# Reading an antibody interface on a DUF5615 domain protein, one round at a time

The target was a DUF5615 domain-containing protein from Gammaproteobacteria, and the binder was an antibody Fv, made of a VH and a VL chain.

Target: MLLIDENLSYKLAARLNNDFQDTVAVARLPSLGEGAPDTAVWEYAKEHGLTLLTKDKDFVDYWKRFGPPPKVIRLEIGNSRLQASEALVRNNKNLIFQFINTPQQGLLFLNGG

Starting binder: VH: EVQLVESGGGLVQPGKSLKLSCEASGFNVRFNFMHWVRQAPGRGLESVAYIFPLEDSTKYADAVKGRFTVSRDNAKNLLFLQMNILKSEDTAMYYCARLDDSGGYWGQGTMVTVSS VL: DIQMTQSPSSLPASLGDRVTINCQASQDIGDDLNWYQQKPGKAPKLLIYYADSLADGVPSRFSGSGSGRDSSFTISSLESEDIGSYYCQQNYKNSSTFGPGTKLEIK

Computed backbone of the complex, before any changes:
Amino acid sequence: MLLIDENLSYKLAARLNNDFQDTVAVARLPSLGEGAPDTAVWEYAKEHGLTLLTKDKDFVDYWKRFGPPPKVIRLEIGNSRLQASEALVRNNKNLIFQFINTPQQGLLFLNGG
Amino acid sequence: EVQLVESGGGLVQPGKSLKLSCEASGFNVRFNFMHWVRQAPGRGLESVAYIFPLEDSTKYADAVKGRFTVSRDNAKNLLFLQMNILKSEDTAMYYCARLDDSGGYWGQGTMVTVSS
Amino acid sequence: DIQMTQSPSSLPASLGDRVTINCQASQDIGDDLNWYQQKPGKAPKLLIYYADSLADGVPSRFSGSGSGRDSSFTISSLESEDIGSYYCQQNYKNSSTFGPGTKLEIK
Repeated sequence: MLLIDENLSYKLAARLNNDFQDTVAVARLPSLGEGAPDTAVWEYAKEHGLTLLTKDKDFVDYWKRFGPPPKVIRLEIGNSRLQASEALVRNNKNLIFQFINTPQQGLLFLNGG
Repeated sequence: EVQLVESGGGLVQPGKSLKLSCEASGFNVRFNFMHWVRQAPGRGLESVAYIFPLEDSTKYADAVKGRFTVSRDNAKNLLFLQMNILKSEDTAMYYCARLDDSGGYWGQGTMVTVSS
Repeated sequence: DIQMTQSPSSLPASLGDRVTINCQASQDIGDDLNWYQQKPGKAPKLLIYYADSLADGVPSRFSGSGSGRDSSFTISSLESEDIGSYYCQQNYKNSSTFGPGTKLEIK
């Protein structure tokens, strides 16, 4: 289950529909919503067993300090359009599923290649 | 593949209760925005009730508020609609649907007829 | 509550015609608008999400546009299989309301 951080386009969940059926954006959750602080997003993902999808380096720092859970996927694509984010995630579909399902892995970096 | 299968419809007298079920496969109801949508014969679509992903927050159409309850069983991957104090105007095809940002998936519907 | 209207309510058209259906919301909904097709006797099917994004597997002759309060749905060249009813649906800020529908009839 992917939780899409606000630093990614809110449309990304819909774009990934065929590959990632259980994906939710932070902005669509009643207890979080738009502008939720990173600490609230982190604790929410931990509580609900979600994997964070983000461009934000701060969640890498959270991972270093607090450890998994939650798992973190960091997209290293800078100020990229929705299509670039979608392509990066789709092109790494099998790697992402393996990461989510591997208990000892807590941080994954994806680069635009 | 995503599939939604409704059951529990039928003929029922006014004032009585009926519980609809929806079995989901290909995704988890826990993580998705789940809806009950109805369509009276020859009429348009009406959103009846919905339940938010991960949280037990729910919303209802004014016409059913206080009478209908949406719920889910995450372990069995089921969505429910408890319909109490049924009225003739509740006669409709009832669809289970996933209508969040990630898709628009619908079941085949289950017919509820409220008549004497 | 966000009220949705559609026009026209009924639309007779010929094969090959360009068809446009309009949808209006009672308030600004941004691009939180979807379009559904319902063929007779079948469940609705998603065609367009986020006002202008084509759902997977949907033919390119279908398109959507608009934002705010006004949105439109277009079939560039009508085919016989496009007969049915079309609904807009808003999902702005955790709500969901359907338009009254447009019945598309092939002459």

Every complex discussed here was modelled, and every binding outcome was predicted from those models; nothing was measured. Residues are counted sequentially along each chain, not by an antibody numbering scheme.

The site combined helices, strands and loops. On the target, helical residues included Tyr10, Lys11, Ala14, Asn17, Asn18, Arg28, Tyr44 and His48, with Asp22, Leu29, Pro30, Ser31 and Leu50 in the loops between them. So the surface offered positive charge, polar groups and greasy patches close together.

The starting VH covered much of it. Asn28, Phe31 and Asn32 in CDR-H1 met Asp22, while Phe52, Leu54 and Glu55 in CDR-H2 covered the stretch from Leu29 to Ser31, along with Tyr44 and His48. In CDR-H3, Arg98 reached Asn17 and Gln21, and Asp101 faced Arg28. From VL, Asp31 and Asp32 faced Lys11 and Arg28, Tyr49 and Tyr50 lay against Ala14, and Asp56 met Asn18.

## 1. VH Phe31 to Thr, VH Ser102 to Lys, VL Asp56 to Phe

The variant with VH Phe31 to Thr, VH Ser102 to Lys and VL Asp56 to Phe, set against the starting design, was predicted to be a roughly equivalent binder of the target. The starting design was kept.

Phe31 had lain against the target's Met1, Asp22 and Leu50. Thr31 kept only Met1 and added a hydrogen bond to Asp22. Lys102 gave up Ala14 but reached Ala13 and Thr23, and bonded to the backbones of Gln21 and Thr23. In CDR-L2, Phe56 lost Asp56's hydrogen bond to Asn18. The new polar contacts of Lys102 may have offset what was lost elsewhere, though the model can't separate the three.

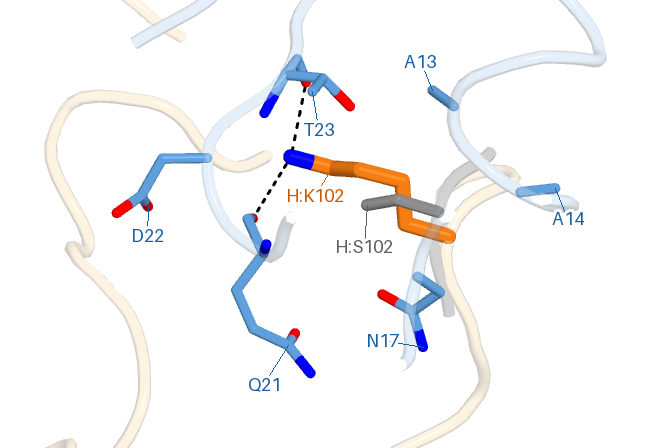
Close-up of VH Ser102 to Lys, with the old side chain gray, the new one orange, and the target's Ala13, Ala14, Asn17, Gln21, Asp22 and Thr23 blue. The close-ups each come from a single predicted structure, whose polar contacts are dashed; only those that persist from model to model count as bonds in the text.

## 2. VH Asn28 to Ser, VH Phe31 to Met, VL Asp32 to Glu

The predicted outcome of VH Asn28 to Ser, VH Phe31 to Met and VL Asp32 to Glu: together they stabilized the complex with the target. This variant became the best design so far.

Ser28 kept the backbone hydrogen bond to Asp22 but lost the side chain's own contacts there. Met31 covered the same three residues as Phe31: Met1, Asp22 and Leu50. Glu32 in CDR-L1 held the salt bridge to Arg28, as expected when one acid replaces another. VL Asp56 lost its packing against Asn18. On paper the contacts were kept or slightly reduced, so they don't explain the gain, and no single substitution can claim it.

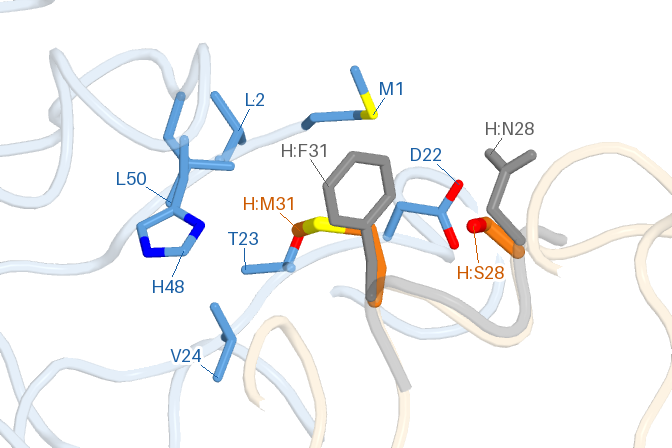
Close-up of VH Phe31 to Met and VH Asn28 to Ser, with the target's Met1, Leu2, Asp22, Thr23, Val24, His48 and Leu50.

## 3. VH Asn32 to Phe, VH Tyr105 to Ile

Against the target, the variant with VH Asn32 to Phe and VH Tyr105 to Ile was predicted to perform far worse than the best design so far, which stayed in place.

Asn32, in CDR-H1, had been hydrogen bonded to Asp22, and Tyr105, in CDR-H3, to Asn17. Neither Phe nor Ile has a side chain that can form such bonds, and this may have contributed to the drop. The model placed the new side chains too uncertainly to show what replaced the old contacts, and the two losses can't be told apart.

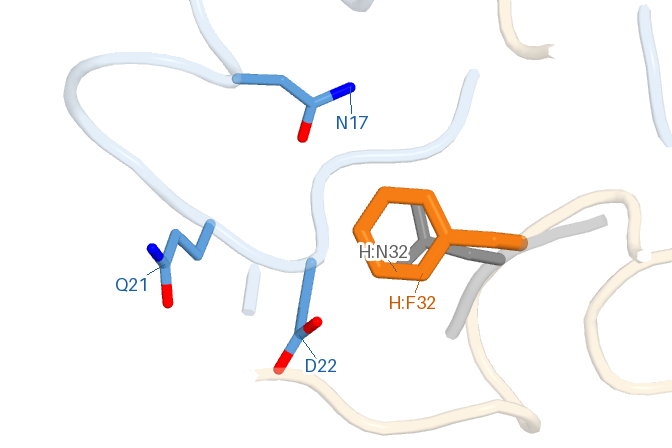
Close-up of VH Asn32 to Phe, with the target's Asn17, Gln21 and Asp22.

## 4. VH Gly26 to Asn, VH Glu55 to Leu

VH Gly26 to Asn with VH Glu55 to Leu was predicted to weaken binding to the target by a wide margin. The best design so far was unchanged.

Gly26 had only grazed Gln21. Glu55, in CDR-H2, had done far more, resting against Pro30 and Tyr44 and hydrogen bonding to Ser31 and Tyr44. Leu is greasy and can't make those bonds, a plausible reason for the fall. That remains an inference, because the modelled pose was unreliable and Asn26 changed at the same time.

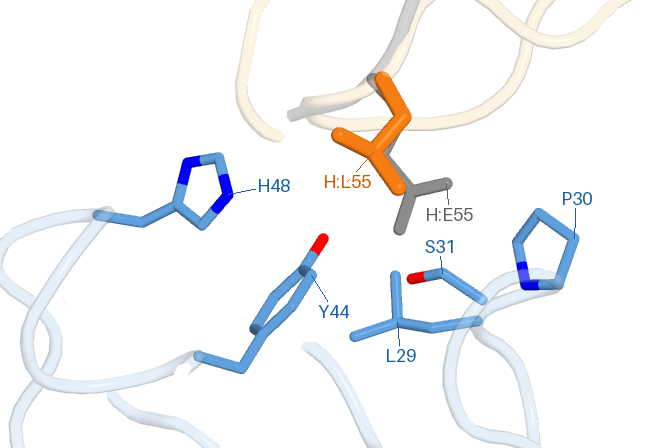
Close-up of VH Glu55 to Leu, with the target's Leu29, Pro30, Ser31, Tyr44 and His48.

## 5. VH Leu54 to Tyr, VH Asp101 to Tyr, VL Asp56 to Leu

The binder with VH Leu54 to Tyr, VH Asp101 to Tyr and VL Asp56 to Leu was predicted to be a much weaker hit than the best design so far, and it was not carried forward.

Leu54 had filled a greasy patch formed with Leu29, Tyr44, His48 and Leu50. Asp101 had paired its negative charge with Arg28, and Asp56 had bonded to Asn18. Tyr101 carries no such charge, so losing the salt bridge may have hurt. With three contact residues replaced and no dependable pose, the damage can't be divided among them.

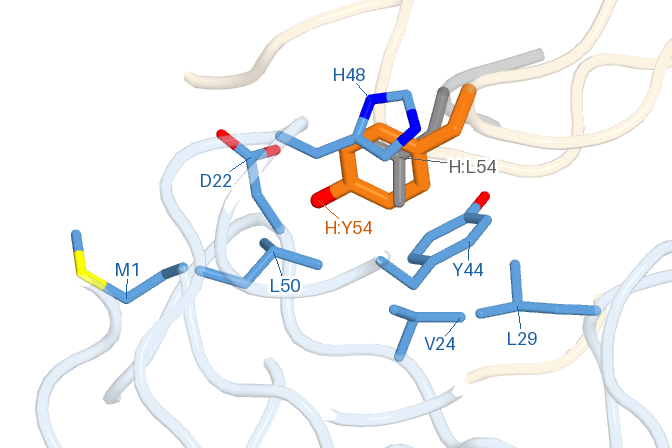
Close-up of VH Leu54 to Tyr, with the target's Met1, Asp22, Val24, Leu29, Tyr44, His48 and Leu50.

## 6. VH Phe27 to Lys, VH Asn32 to Ala, VL Asn94 to Gln

The predicted outcome of VH Phe27 to Lys, VH Asn32 to Ala and VL Asn94 to Gln was a loss of binding to the target, plain but not among the largest. The best design so far stood.

Here the pose could be read. Lys27 gained hydrogen bonds to Asn17, including one to its backbone. Ala32 had no lasting contact, so Asn32's bond to Asp22 was gone, and Arg98 also let go of Gln21. Gln94 stayed at the margin, near Arg28 and Leu29. The new bonds at Asn17 evidently didn't make up the difference; the missing polar group at position 32 is one possible reason.

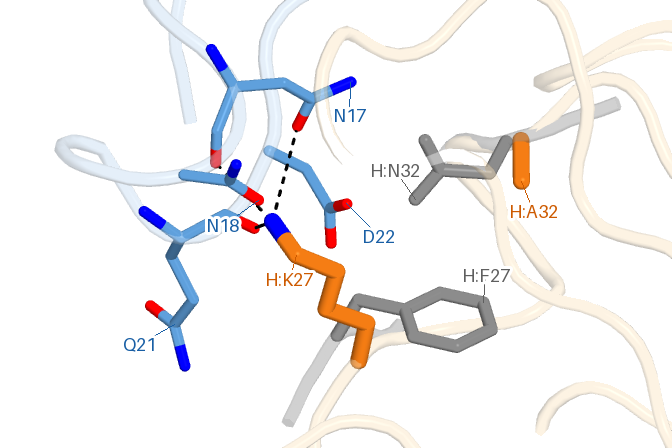
Close-up of VH Phe27 to Lys and VH Asn32 to Ala, with the target's Asn17, Asn18, Gln21 and Asp22.

## 7. VH Arg30 to Lys, VH Ser102 to Val, VL Asp56 to Tyr

The variant with VH Arg30 to Lys, VH Ser102 to Val and VL Asp56 to Tyr, set against the best design so far, was predicted to be a weaker binder of the target. It was set aside.

Arg30 had hydrogen bonded to the backbone of His48; Lys30 kept the positive charge but found no steady partner. Val102 still touched Ala14 but lost Asn17, and Tyr56 lost the bond to Asn18. Small gains by Pro53 against Val24 and Ser57 against Pro30 didn't prevent the decline. Several polar contacts vanished at once, which may be the reason.

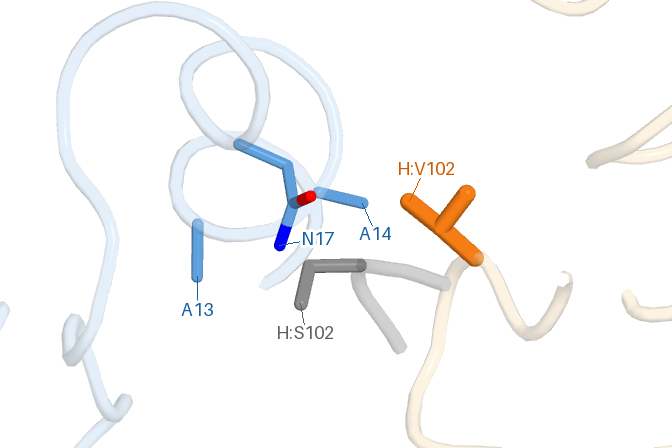
Close-up of VH Ser102 to Val, with the target's Ala13, Ala14 and Asn17.

## 8. VH Leu54 to Phe, VL Tyr49 to Phe

The predicted outcome of VH Leu54 to Phe and VL Tyr49 to Phe: the pair strongly destabilized the complex with the target. The best design so far remained.

The contact pattern looked almost harmless. Phe54 touched the same four residues as Leu54, and Phe49 kept Ala14 and added Arg15. Around them, however, Met31 lost Leu50, Glu55 lost its packing against Tyr44, and Arg30 moved its bond from the backbone of His48 to that residue's side chain. The bulkier Phe54 may have disturbed its neighbors, but these shifts hardly account for so large a drop.

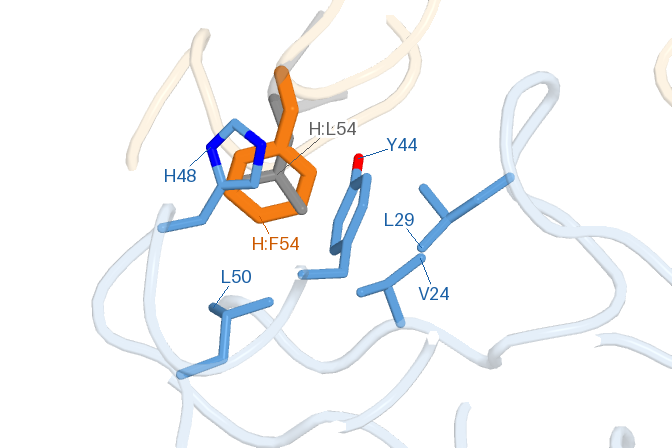
Close-up of VH Leu54 to Phe, with the target's Val24, Leu29, Tyr44, His48 and Leu50.

## 9. VH Leu54 to Met, VH Glu55 to Gln, VL Glu32 to Arg

Against the target, the variant with VH Leu54 to Met, VH Glu55 to Gln and VL Glu32 to Arg was predicted to perform far worse than the best design so far, which was retained.

The sharpest chemical change was in CDR-L1. Glu32 had formed a salt bridge with the target's Arg28, and Arg32 set positive against positive. That repulsion is a reasonable suspect. Still, Met54 and Gln55 replaced two other contact residues, and the model gave no trustworthy pose, so their shares stay unknown.

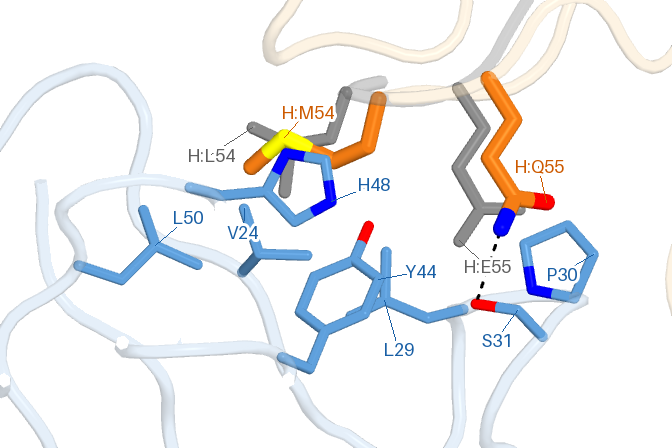
Close-up of VH Leu54 to Met and VH Glu55 to Gln, with the target's Val24, Leu29, Pro30, Ser31, Tyr44, His48 and Leu50.

## 10. VH Phe52 to Trp, VH Asp100 to Phe

VH Phe52 to Trp with VH Asp100 to Phe was predicted to strengthen binding to the target, and the pair went into the best design so far.

Phe52, in CDR-H2, had lain against Pro30. Trp52 kept that contact and added a hydrogen bond to the backbone of Arg28, something Phe's side chain can't do. This may have helped. Phe100, like Asp100 before it, had no steady contact with the target. Nearby, Pro53 met Val24, Asp101 touched Ala14 and Tyr105 bonded to Asn18, while Ser102 lost Asn17. Since the two substitutions came together, Trp52 can't be given sole credit.

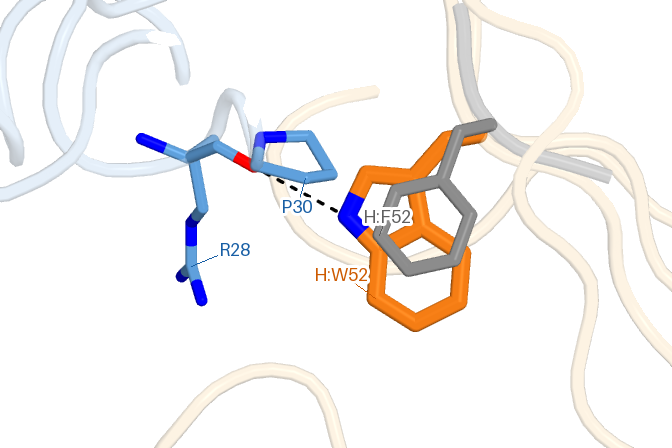
Close-up of VH Phe52 to Trp, with the target's Arg28 and Pro30.

## 11. VH Arg98 to Phe, VL Asp31 to Arg, VL Ser53 to Ala

The binder with VH Arg98 to Phe, VL Asp31 to Arg and VL Ser53 to Ala was predicted to be a far weaker hit than the best design so far, which was left as it was.

Arg98, in CDR-H3, had hydrogen bonded to Gln21, which Phe can't do through its side chain. Asp31, in CDR-L1, had formed a salt bridge with Lys11, and Arg31 put like charge there instead. Ser53 had merely skimmed Arg15. The charge reversal is a likely contributor, but the unreliable pose leaves its weight relative to Phe98 open.

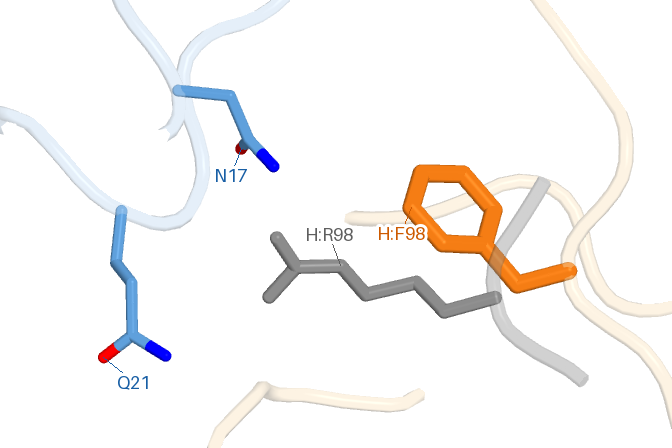
Close-up of VH Arg98 to Phe, with the target's Asn17 and Gln21.

## 12. VH Leu54 to Phe, VL Ser53 to Val

The predicted outcome of VH Leu54 to Phe and VL Ser53 to Val was a large loss of binding to the target. The best design so far was kept.

Phe54 now sat beside Trp52 and even added Val24 to Leu54's old contacts. Val53 remained only near Arg15. Ser102 gained a bond to the backbone of Ala14, and VL Glu32 one to Tyr10. Against that, Met31 lost Met1 and Leu50, and Pro53 lost Val24. As in round 8, Phe54 came with a loss of contact between Met31 and Leu50, perhaps through its greater bulk. The size of the drop still exceeds what the contacts show.

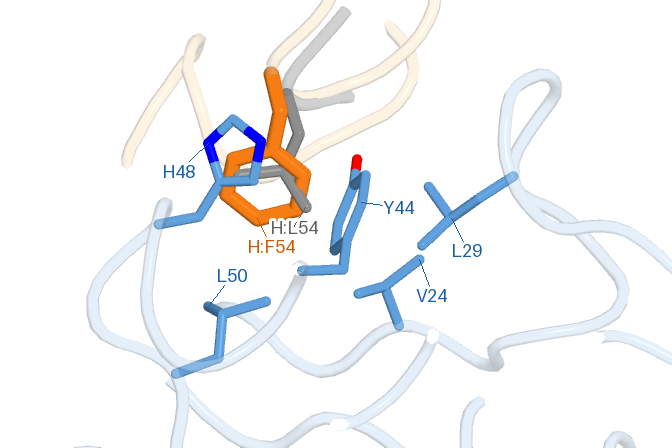
Close-up of VH Leu54 to Phe, with the target's Val24, Leu29, Tyr44, His48 and Leu50.

## 13. VH Ser57 to Lys, VL Ser53 to Phe, VL Lys93 to Pro

The variant with VH Ser57 to Lys, VL Ser53 to Phe and VL Lys93 to Pro, set against the best design so far, was predicted to be a stronger binder of the target. It took over as the best design so far.

Lys57, in CDR-H2, settled against Pro30, which Ser57 had only brushed. Phe53, in CDR-L2, spread over Lys11, Arg15 and Leu82, where Ser53 had made slight contact with Arg15 alone. Pro93 came just within reach of Arg28. Tyr49 gained a bond to Arg15, while Asn94 lost one to the backbone of Arg28. The larger side chains covered more of the target, a plausible source of the gain, but one shared among three substitutions.

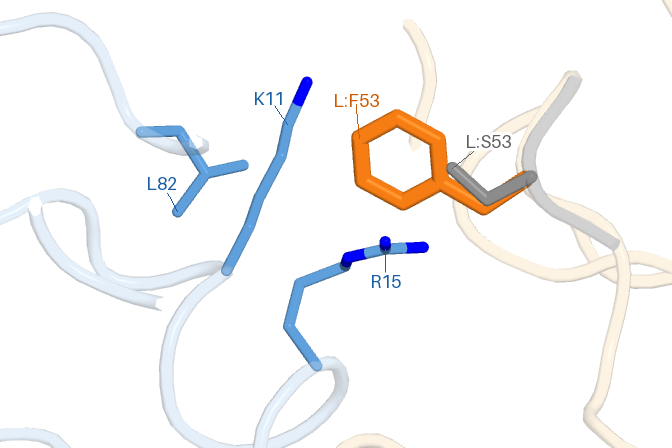
Close-up of VL Ser53 to Phe, with the target's Lys11, Arg15 and Leu82.

## 14. VH Ser28 to Tyr, VH Trp52 to Pro, VL Phe53 to Trp

The predicted outcome of VH Ser28 to Tyr, VH Trp52 to Pro and VL Phe53 to Trp: the trio destabilized the complex with the target. The best design so far held.

Tyr28 kept the backbone bond to Asp22 and added packing against Met1 and Asp22. Trp53 covered the same three residues as Phe53. Pro52 still touched Pro30 but lost the hydrogen bond to the backbone of Arg28, and Leu54 lost Leu29. That missing bond at position 52 is the clearest contact-level reason, though the other two substitutions can't be cleared.

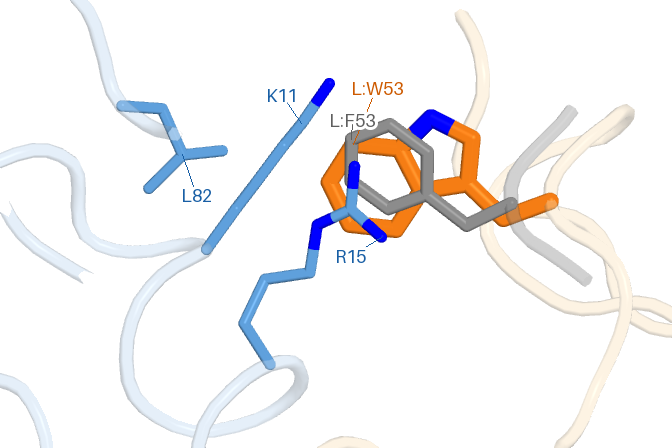
Close-up of VL Phe53 to Trp, with the target's Lys11, Arg15 and Leu82.

## 15. VH Ser28 to Thr, VL Phe53 to Ser, VL Pro93 to Lys

Against the target, the variant with VH Ser28 to Thr, VL Phe53 to Ser and VL Pro93 to Lys was predicted to perform about on par with the best design so far, which was not replaced.

Two of the substitutions reversed VL changes from round 13. Ser53 gave up Lys11 and Leu82, and the bonds from Tyr49 to Arg15 and Arg98 to Asn17 disappeared. Thr28, meanwhile, added a side-chain bond and packing at Asp22, and Asn94 regained the backbone of Arg28. Those gains may have balanced the losses, so Phe53's own value stayed uncertain.

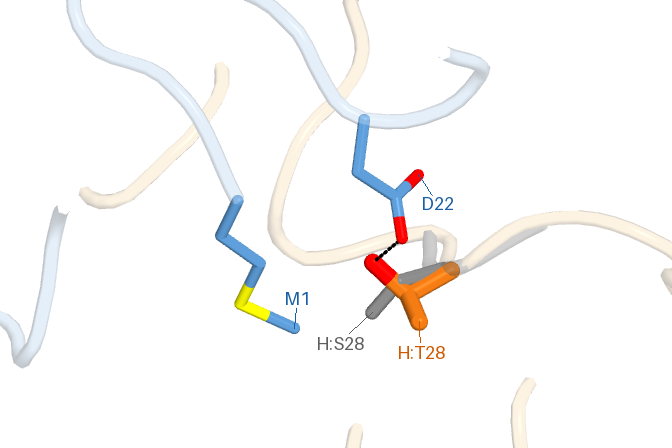
Close-up of VH Ser28 to Thr, with the target's Met1 and Asp22.

## The final design

The overall best was the design from round 13, predicted to bind far better than the starting one. It carried Ser28, Met31, Trp52, Lys57 and Phe100 in VH, and Glu32, Phe53 and Pro93 in VL.

Final binder: VH: EVQLVESGGGLVQPGKSLKLSCEASGFSVRMNFMHWVRQAPGRGLESVAYIWPLEDKTKYADAVKGRFTVSRDNAKNLLFLQMNILKSEDTAMYYCARLFDSGGYWGQGTMVTVSS VL: DIQMTQSPSSLPASLGDRVTINCQASQDIGDELNWYQQKPGKAPKLLIYYADFLADGVPSRFSGSGSGRDSSFTISSLESEDIGSYYCQQNYPNSSTFGPGTKLEIK

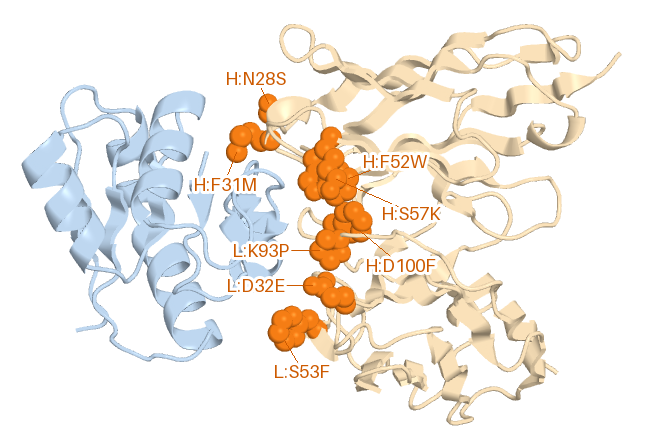
The whole final complex, with the target pale blue, the binder pale orange, and the side chains that differ from the start shown as orange spheres.

## What this target wants from a binder

The predictions favored a firm center in CDR-H2. At VH 54 they favored Leu against Leu29, Tyr44, His48 and Leu50: Tyr, Met and Phe all appeared in variants that fell far behind, Phe twice with different partners. Matching Leu's contacts was not enough. Next to it, Glu55 suited Ser31 and Tyr44, and variants with Leu or Gln there did badly. Trp52 looked better than Pro, and Lys57 was a promising cover for Pro30, though neither was tested alone.

Charge was the second theme. Acids at VL 31 and 32 and at VH 101 faced the target's Lys11 and Arg28. Asp and Glu both served at VL 32, whereas variants with Arg at either VL position fell sharply. The predictions advise against placing positive charge there.

Polar reach was the third. Asn32 facing Asp22, Arg30 facing the backbone of His48, and Arg98 facing Asn17 and Gln21 were best left alone, since every variant that replaced one of them lost ground, always with other changes present.

Other positions were more forgiving. VH 28 accepted Ser or Thr, with the backbone bond to Asp22 surviving each change. VH 31 accepted Phe or Met, and Thr in a variant that held level. At VL 53, Phe gave broad contact, but a return to Ser in company cost little, so an aromatic there is an option and not a requirement. Because nearly every lesson comes from combined substitutions, the natural next step would be to test them singly.